# A helical minibinder for glucan endo-1,3-beta-glucosidase 4

The binder covers a largely aromatic patch on glucan endo-1,3-beta-glucosidase 4 isoform X1 from Petrosaviidae, where helices and loops bring together tryptophan, tyrosine and phenylalanine side chains. The target sequence may represent just one domain of the protein.

Target: MHIQILGNNQTNLGRPPETDKMSSVRSRVLPSLLLFMLISLGSADGADLGRQWCIADEQATDELLQQALDWACGVGGADCRMIQPNKPCYLPNTLKDHASFAFNSYWQKFKNKGGSCYFSAAAMVTDLNPSHGSCQFESVP

Starting binder, 69 residues: MTIEEIEKEFKKYVKKAPNMNMSLEMFKEAKKNGATKKQLKKMLKQLKKAVKAYLKKQKKKKKKKKKKK

Predicted complex (target, then binder):
Amino acid sequence: MHIQILGNNQTNLGRPPETDKMSSVRSRVLPSLLLFMLISLGSADGADLGRQWCIADEQATDELLQQALDWACGVGGADCRMIQPNKPCYLPNTLKDHASFAFNSYWQKFKNKGGSCYFSAAAMVTDLNPSHGSCQFESVP
Amino acid sequence: MTIEEIEKEFKKYVKKAPNMNMSLEMFKEAKKNGATKKQLKKMLKQLKKAVKAYLKKQKKKKKKKKKKK
Repeated sequence: MHIQILGNNQTNLGRPPETDKMSSVRSRVLPSLLLFMLISLGSADGADLGRQWCIADEQATDELLQQALDWACGVGGADCRMIQPNKPCYLPNTLKDHASFAFNSYWQKFKNKGGSCYFSAAAMVTDLNPSHGSCQFESVP
Repeated sequence: MTIEEIEKEFKKYVKKAPNMNMSLEMFKEAKKNGATKKQLKKMLKQLKKAVKAYLKKQKKKKKKKKKKK
């Protein structure tokens, strides 16, 4: 008889009857990390689980980002047409945004052929879709 | 051909053109992440193609300078 009181403390609680606190759980202000995971599960219907993108690391220097961008668009064989002027991914006209698109174009094209999201630590993998406006970042399975 | 032989050939080609350090870094990372021999050979083929294009451009430049002299 091992389940005597431990489970009963959870079910009976013996705490103040604060049932009105349960109604505030639906508030967006949830401080618990466990509640963040629950919210993610509840709203994850449109999320493609396992979808990932390769973007510029915020900590990368401009010099490294420029070198990695040039490599990706050149030797790396990424498709960099969309970051040219008057193309959907030109704006915002920043090195980080252009590098992010190029890194992702490379990684999606080559990740199943030995390519990585490394770029000498100029890049990072994210599960947050970086697409914006008319600029669409692909994610292939 | 072994992965070590592929890497040795890769390092040799990286030296034949400027600005190829990122190619070596990407190769080393692929190897670390368990890329197959076939995948690593593909990366080597891509590098060889890029080096060949660079050398072809350098030949054209030297030929132009020679005629202008």

All structures are computed, and each outcome comes from comparing predicted interfaces, with nothing measured.

On helix 2 of the starting binder, Met22 and Met26 both lie against target Trp71 and Phe119, and Ser23 hydrogen-bonds to that tryptophan. Binder Met20 meets target Val75, and binder Glu29 rests on target Tyr118. From helix 3, Gln39 reaches the target loop at Asn112 to Gly114, Gln46 meets target Phe110, and Ala50 meets target Val75.

Each variant is made from, and compared with, the working design, meaning the best so far. Edits always refer to the binder.

## Helix 2 and the aromatic patch

E25D+M26F scores far below the starting design. Binder Glu25 only grazes the target, whereas Met26 sits among target Trp71, Tyr106, Tyr118 and Phe119. The variant has no reliable pose. A rigid ring may fit poorly where flexible methionine bends between aromatics, though the aspartate could also contribute.

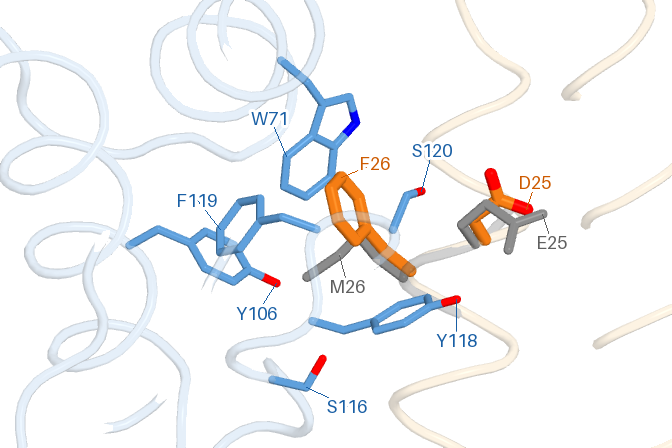
E25D+M26F laid onto the earlier pose, with old side chains gray, new ones orange, and target residues, including Trp71, Tyr106 and Tyr118, blue. Here and below, any dashes link polar atoms that lie close in one sampled model; only those that persist from model to model count as bonds in the text.

With S23M+E25F, predicted binding is much weaker. Methionine cannot reproduce the hydrogen bond from the binder's Ser23 hydroxyl to target Trp71, and both edits add bulk beside the patch. Either could explain why the binder is no longer placed with confidence.

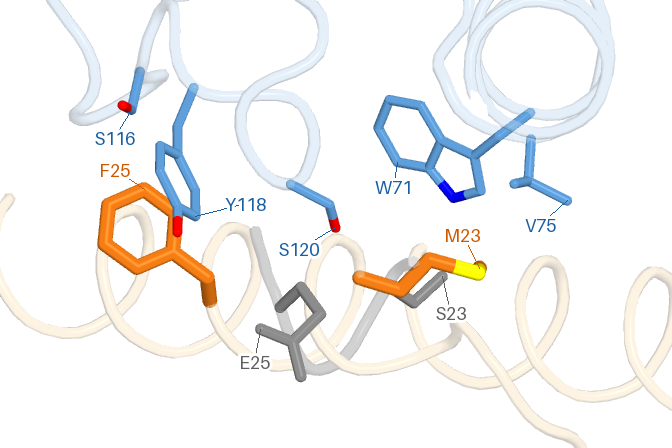
S23M+E25F beside target Trp71, Val75, Tyr118 and Ser120.

E25A+K61S comes out ahead in the prediction and becomes the working design. Binder Ala25 brushes target Tyr118 and Ser120 as the glutamate did, and position 61 makes no lasting contact in either form. Binder Gln39 loses its hydrogen bond to the backbone of target Asn112. The contacts do not explain the gain, although removing a long, charged side chain from the rim may help.

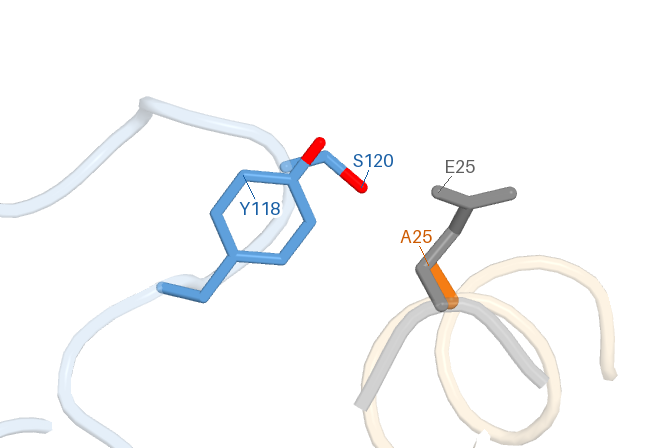
E25A beside target Tyr118 and Ser120.

## Helix 3 and the flanks of the patch

N21K+Q46G scores below the working design. Binder position 21 has no stable partner before or after. Binder Gln46, which in this working design only skims target Val75, loses that touch as glycine. So little contact is at stake that the cost may instead reflect glycine's tendency to loosen a helix, or the added lysine.

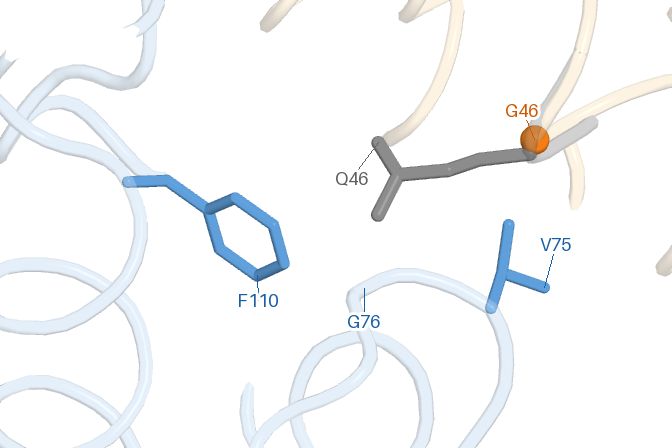
Q46G near target Val75, Gly76 and Phe110.

S23G+Q46G falls far behind in the prediction. Without a hydroxyl, binder Gly23 trades the hydrogen bond to target Trp71 for a glancing contact, while position 46 still skims target Val75. The previous variant shares Q46G and loses less, which suggests that the serine matters.

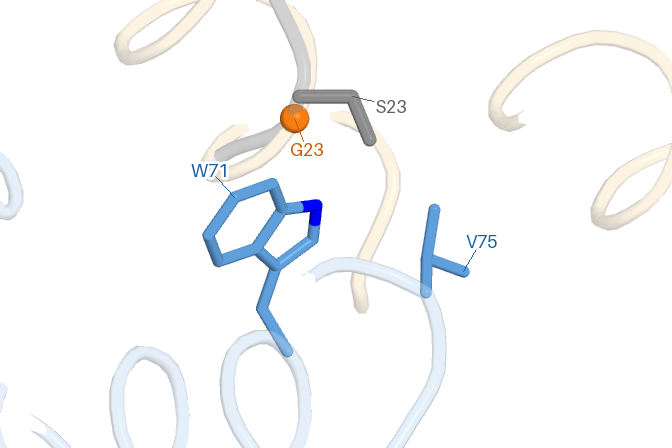
S23G beside target Trp71 and Val75.

Predicted binding is also far weaker for N33S+K49A. The shorter serine gives up binder Asn33's faint contact with target Ser116, and position 49 has no regular partner as lysine or alanine. These small contact changes leave the size of the drop unexplained.

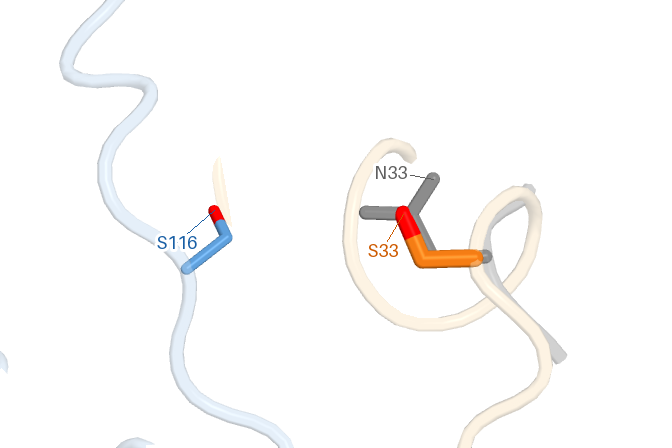
N33S near target Ser116.

N33Q+M43D scores far below the working design, with no dependable placement. Beforehand, binder Asn33 just reaches target Ser116 and binder Met43 has no persistent target contact. Replacing a hydrophobic, helix-friendly methionine with a charged aspartate may disturb the binder's own fold, but the effect of Gln33 cannot be separated out.

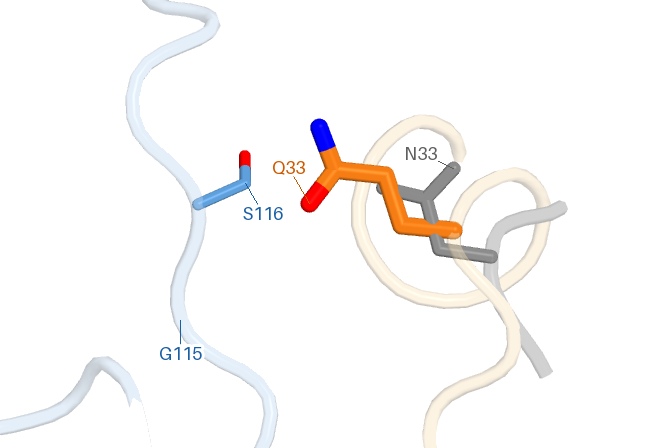
N33Q laid onto the earlier pose, near target Gly115 and Ser116.

E29N+Q46R comes out behind in the prediction. Binder Asn29 keeps the glutamate's contact with target Tyr118 and adds a hydrogen bond to target Ser116. Binder Arg46, replacing a glutamine that skimmed target Val75, lies against target Phe110 and hydrogen-bonds to the backbone of target Lys113. Added contacts thus do not guarantee a gain. One possible cost is that both edits make a lysine-rich binder more positive.

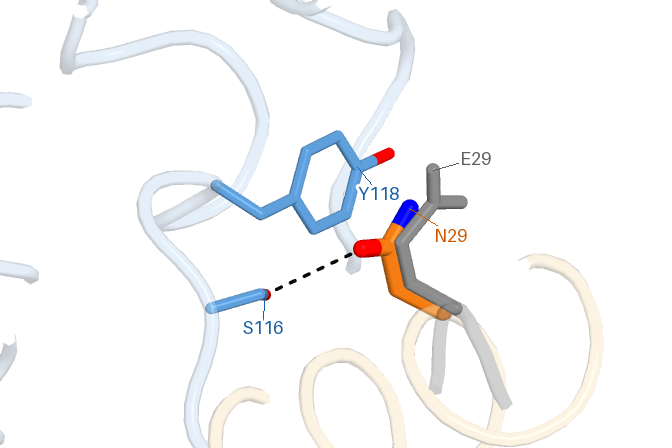
E29N with target Ser116 and Tyr118, the old binder laid onto the new pose.

## Around the target's tryptophan

For M20F+M26F, predicted binding is far weaker. The edits replace the methionine on target Val75 and the one among target Trp71, Tyr106, Tyr118 and Phe119, and no trustworthy pose results. Both variants containing Phe26 fare badly, hinting that this site needs a particular shape as well as hydrophobicity, though neither isolates the edit.

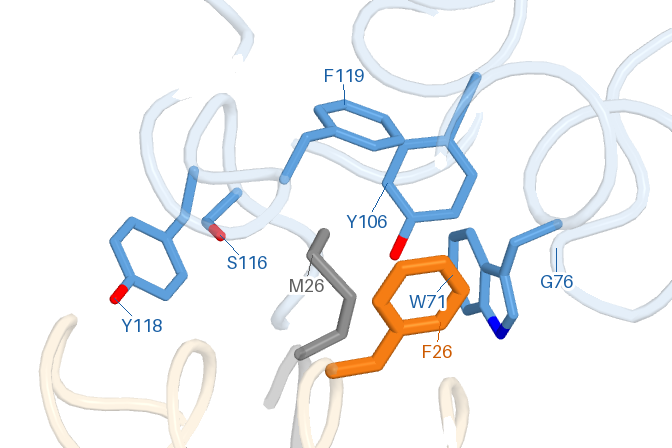
M26F laid onto the earlier pose, among target Trp71, Tyr106, Tyr118 and Phe119.

K16L+A25G scores far above the working design, and both edits are carried forward. Binder position 16 stays off the target, and Gly25 retains only a light touch on target Tyr118, dropping the one on target Ser120. The new contacts appear elsewhere: binder Asn19 hydrogen-bonds to the backbone of target Gln67 and leans on target Trp71, while binder Lys42 meets target Lys113. Removing the methyl at 25 may let helix 2 settle differently, or Leu16 may reposition the loop after helix 1. Neither edit can take the credit alone.

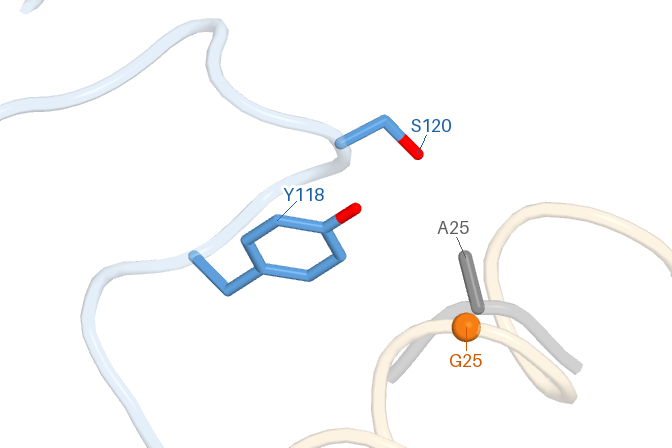
A25G beside target Tyr118 and Ser120.

S23G+E29Q lands far behind the new working design in the prediction. It removes the hydroxyl that bonds to target Trp71 and neutralizes the side chain lying on target Tyr118, leaving the pose uncertain. Glutamine is close to glutamate in size, so any cost at 29 probably involves charge or hydrogen bonding.

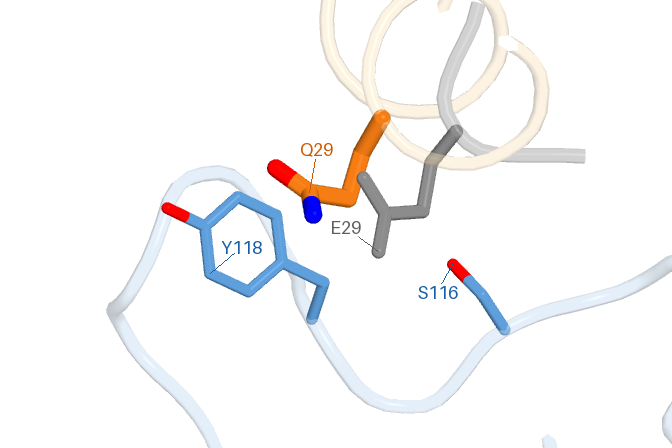
E29Q beside target Ser116 and Tyr118.

N19V+S23G makes predicted binding much weaker. Binder Val19 keeps neither the asparagine's bond to the backbone of target Gln67 nor its contact with target Trp71, and Gly23 merely brushes that ring. Binder Ala30 gains a contact with target Gly114, but binder Lys42, Met43 and Gln46 lose theirs with target Lys113, Gly114 and Phe110, respectively. The polar contacts around the tryptophan may therefore help orient the whole binder.

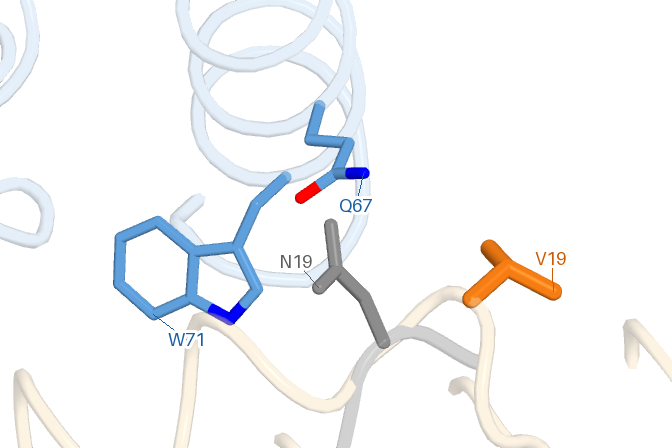
N19V near target Gln67 and Trp71.

## The aromatic rim and the hydrophobic center

E29K+Q46H scores far below the working design, in which binder Glu29 rests on target Tyr118 and binder Gln46 again lies against target Phe110. The variant cannot be placed reliably. Reversing the charge at 29 and putting a stiff ring at 46 are both plausible causes.

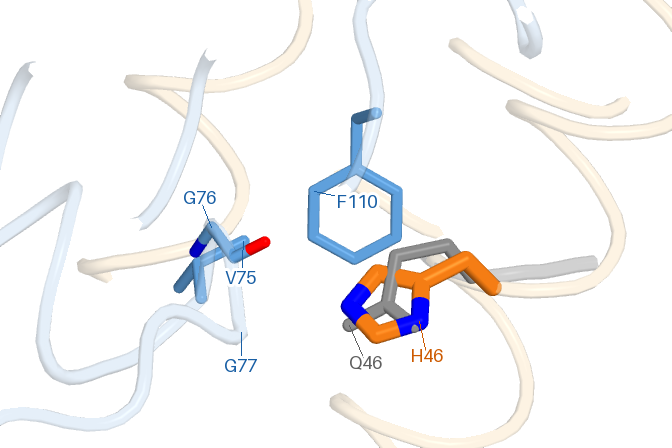
Q46H laid onto the earlier pose, near target Val75, Gly76, Gly77 and Phe110.

With M22V+Q46G, the design comes out far behind in the prediction. Binder Met22 spans target Gln67, Ala68, Trp71, Phe119 and Ser120, a reach that short, branched valine is unlikely to match. Glycine also removes the side chain on target Phe110. No convincing pose remains to show which loss matters more.

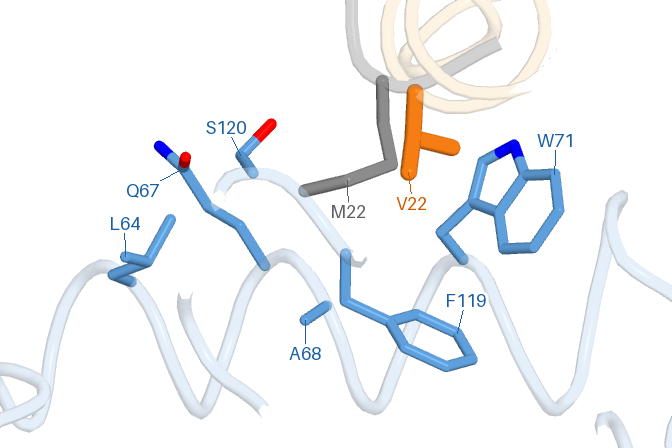
M22V laid onto the earlier pose, among target Gln67, Ala68, Trp71 and Phe119.

Predicted binding for M22V+K60A is much weaker. Of the methionine's partners, binder Val22 keeps only target Trp71. Binder position 60 does not engage the target with either side chain, so lost packing at 22 is the likelier cause.

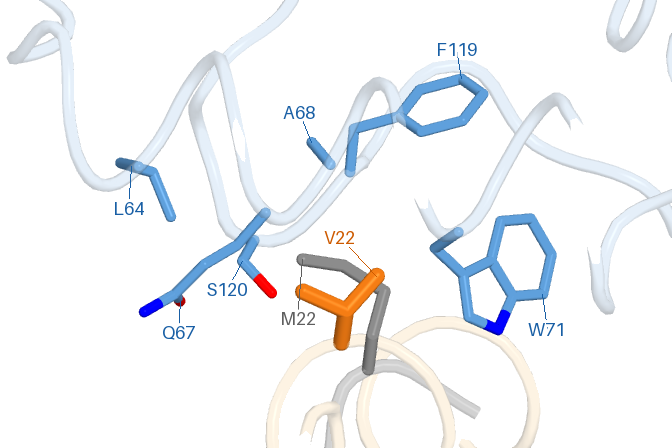
M22V with target Leu64, Ala68, Trp71 and Phe119.

V14A+M22V likewise scores far below the working design. Binder position 14 stays out of the interface, and Val22 again reaches only target Trp71. Binder Asn19 and Gln39 gain packing against target Gln67 and Gly114, while binder Lys42 and Met43 let go of target Lys113 and Gly114. Large losses with three different companion edits point strongly to the shared valine.

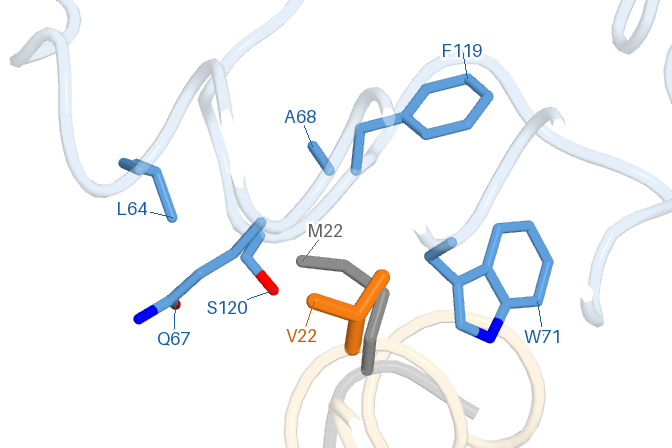
M22V with target Gln67, Trp71, Phe119 and Ser120.

## Polar side chains against target rings

E29Q+Q46G ends up far behind in the prediction, without a credible pose. The edits take the charge from the binder residue on target Tyr118 and the whole side chain from the one on target Phe110. Binder Met22, Ser23 and Met26 are all retained, so that central group appears insufficient by itself.

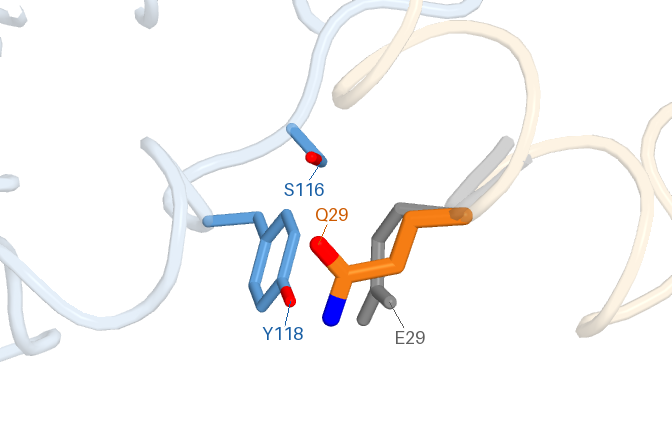
E29Q laid onto the earlier pose, beside target Ser116 and Tyr118.

S23G+Q46G, now applied to the working design carrying Leu16 and Gly25, again gives far weaker predicted binding. It removes the side chains that bond to target Trp71 and cover target Phe110, and this time the placement is unresolved. A new glycine in each contacting helix may also make the fold less stable.

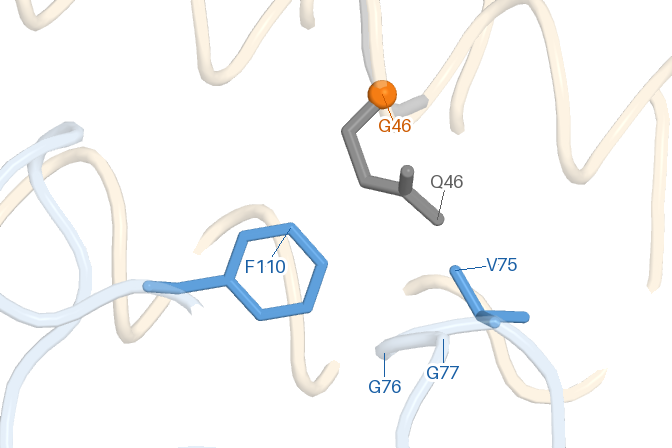
Q46G laid onto the earlier pose, near target Val75, Gly76, Gly77 and Phe110.

## The whole interface

The best design is the starting binder with K16L+E25G+K61S, position 25 having passed through alanine. It scores far above the start, and its interface is predicted with confidence. None of the three changed residues makes more than a light contact with the target.

Best design: MTIEEIEKEFKKYVKLAPNMNMSLGMFKEAKKNGATKKQLKKMLKQLKKAVKAYLKKQKKSKKKKKKKK

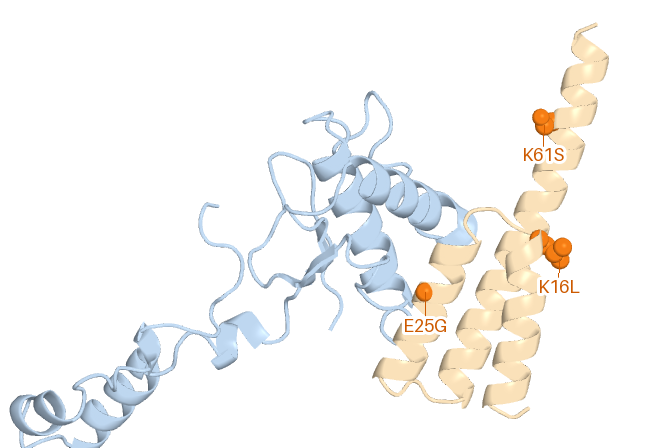
The whole final complex, with the target pale blue, the binder pale orange, and side chains that differ from the start as orange spheres.

The predictions favor long, flexible hydrophobic side chains at the center: binder Met22 reaching from target Gln67 and Ala68 to Phe119, and binder Met26 among target Trp71, Tyr106, Tyr118 and Phe119. Beside them they favor small hydrogen-bonding residues, with binder Ser23 on target Trp71 and binder Asn19 on the backbone of target Gln67.

Around this center, the preferred design keeps an acidic Glu29 on target Tyr118 and a glutamine at 46 on target Phe110. Binder Pro18 and Ala50 cover target Val75, while binder Gln39, Lys42 and Met43 line the target loop at Lys113 and Gly114. The best predictions come with a very small residue at binder position 25, together with leucine at 16.

The predictions disfavor variants with valine at 22, phenylalanine at 26, or replacements for Ser23, Glu29 or Gln46, even when a replacement adds hydrogen bonds. Because every edit comes paired with another, these preferences are inferences, firmest for Met22 and Ser23, where the same contacts disappear alongside different companion edits.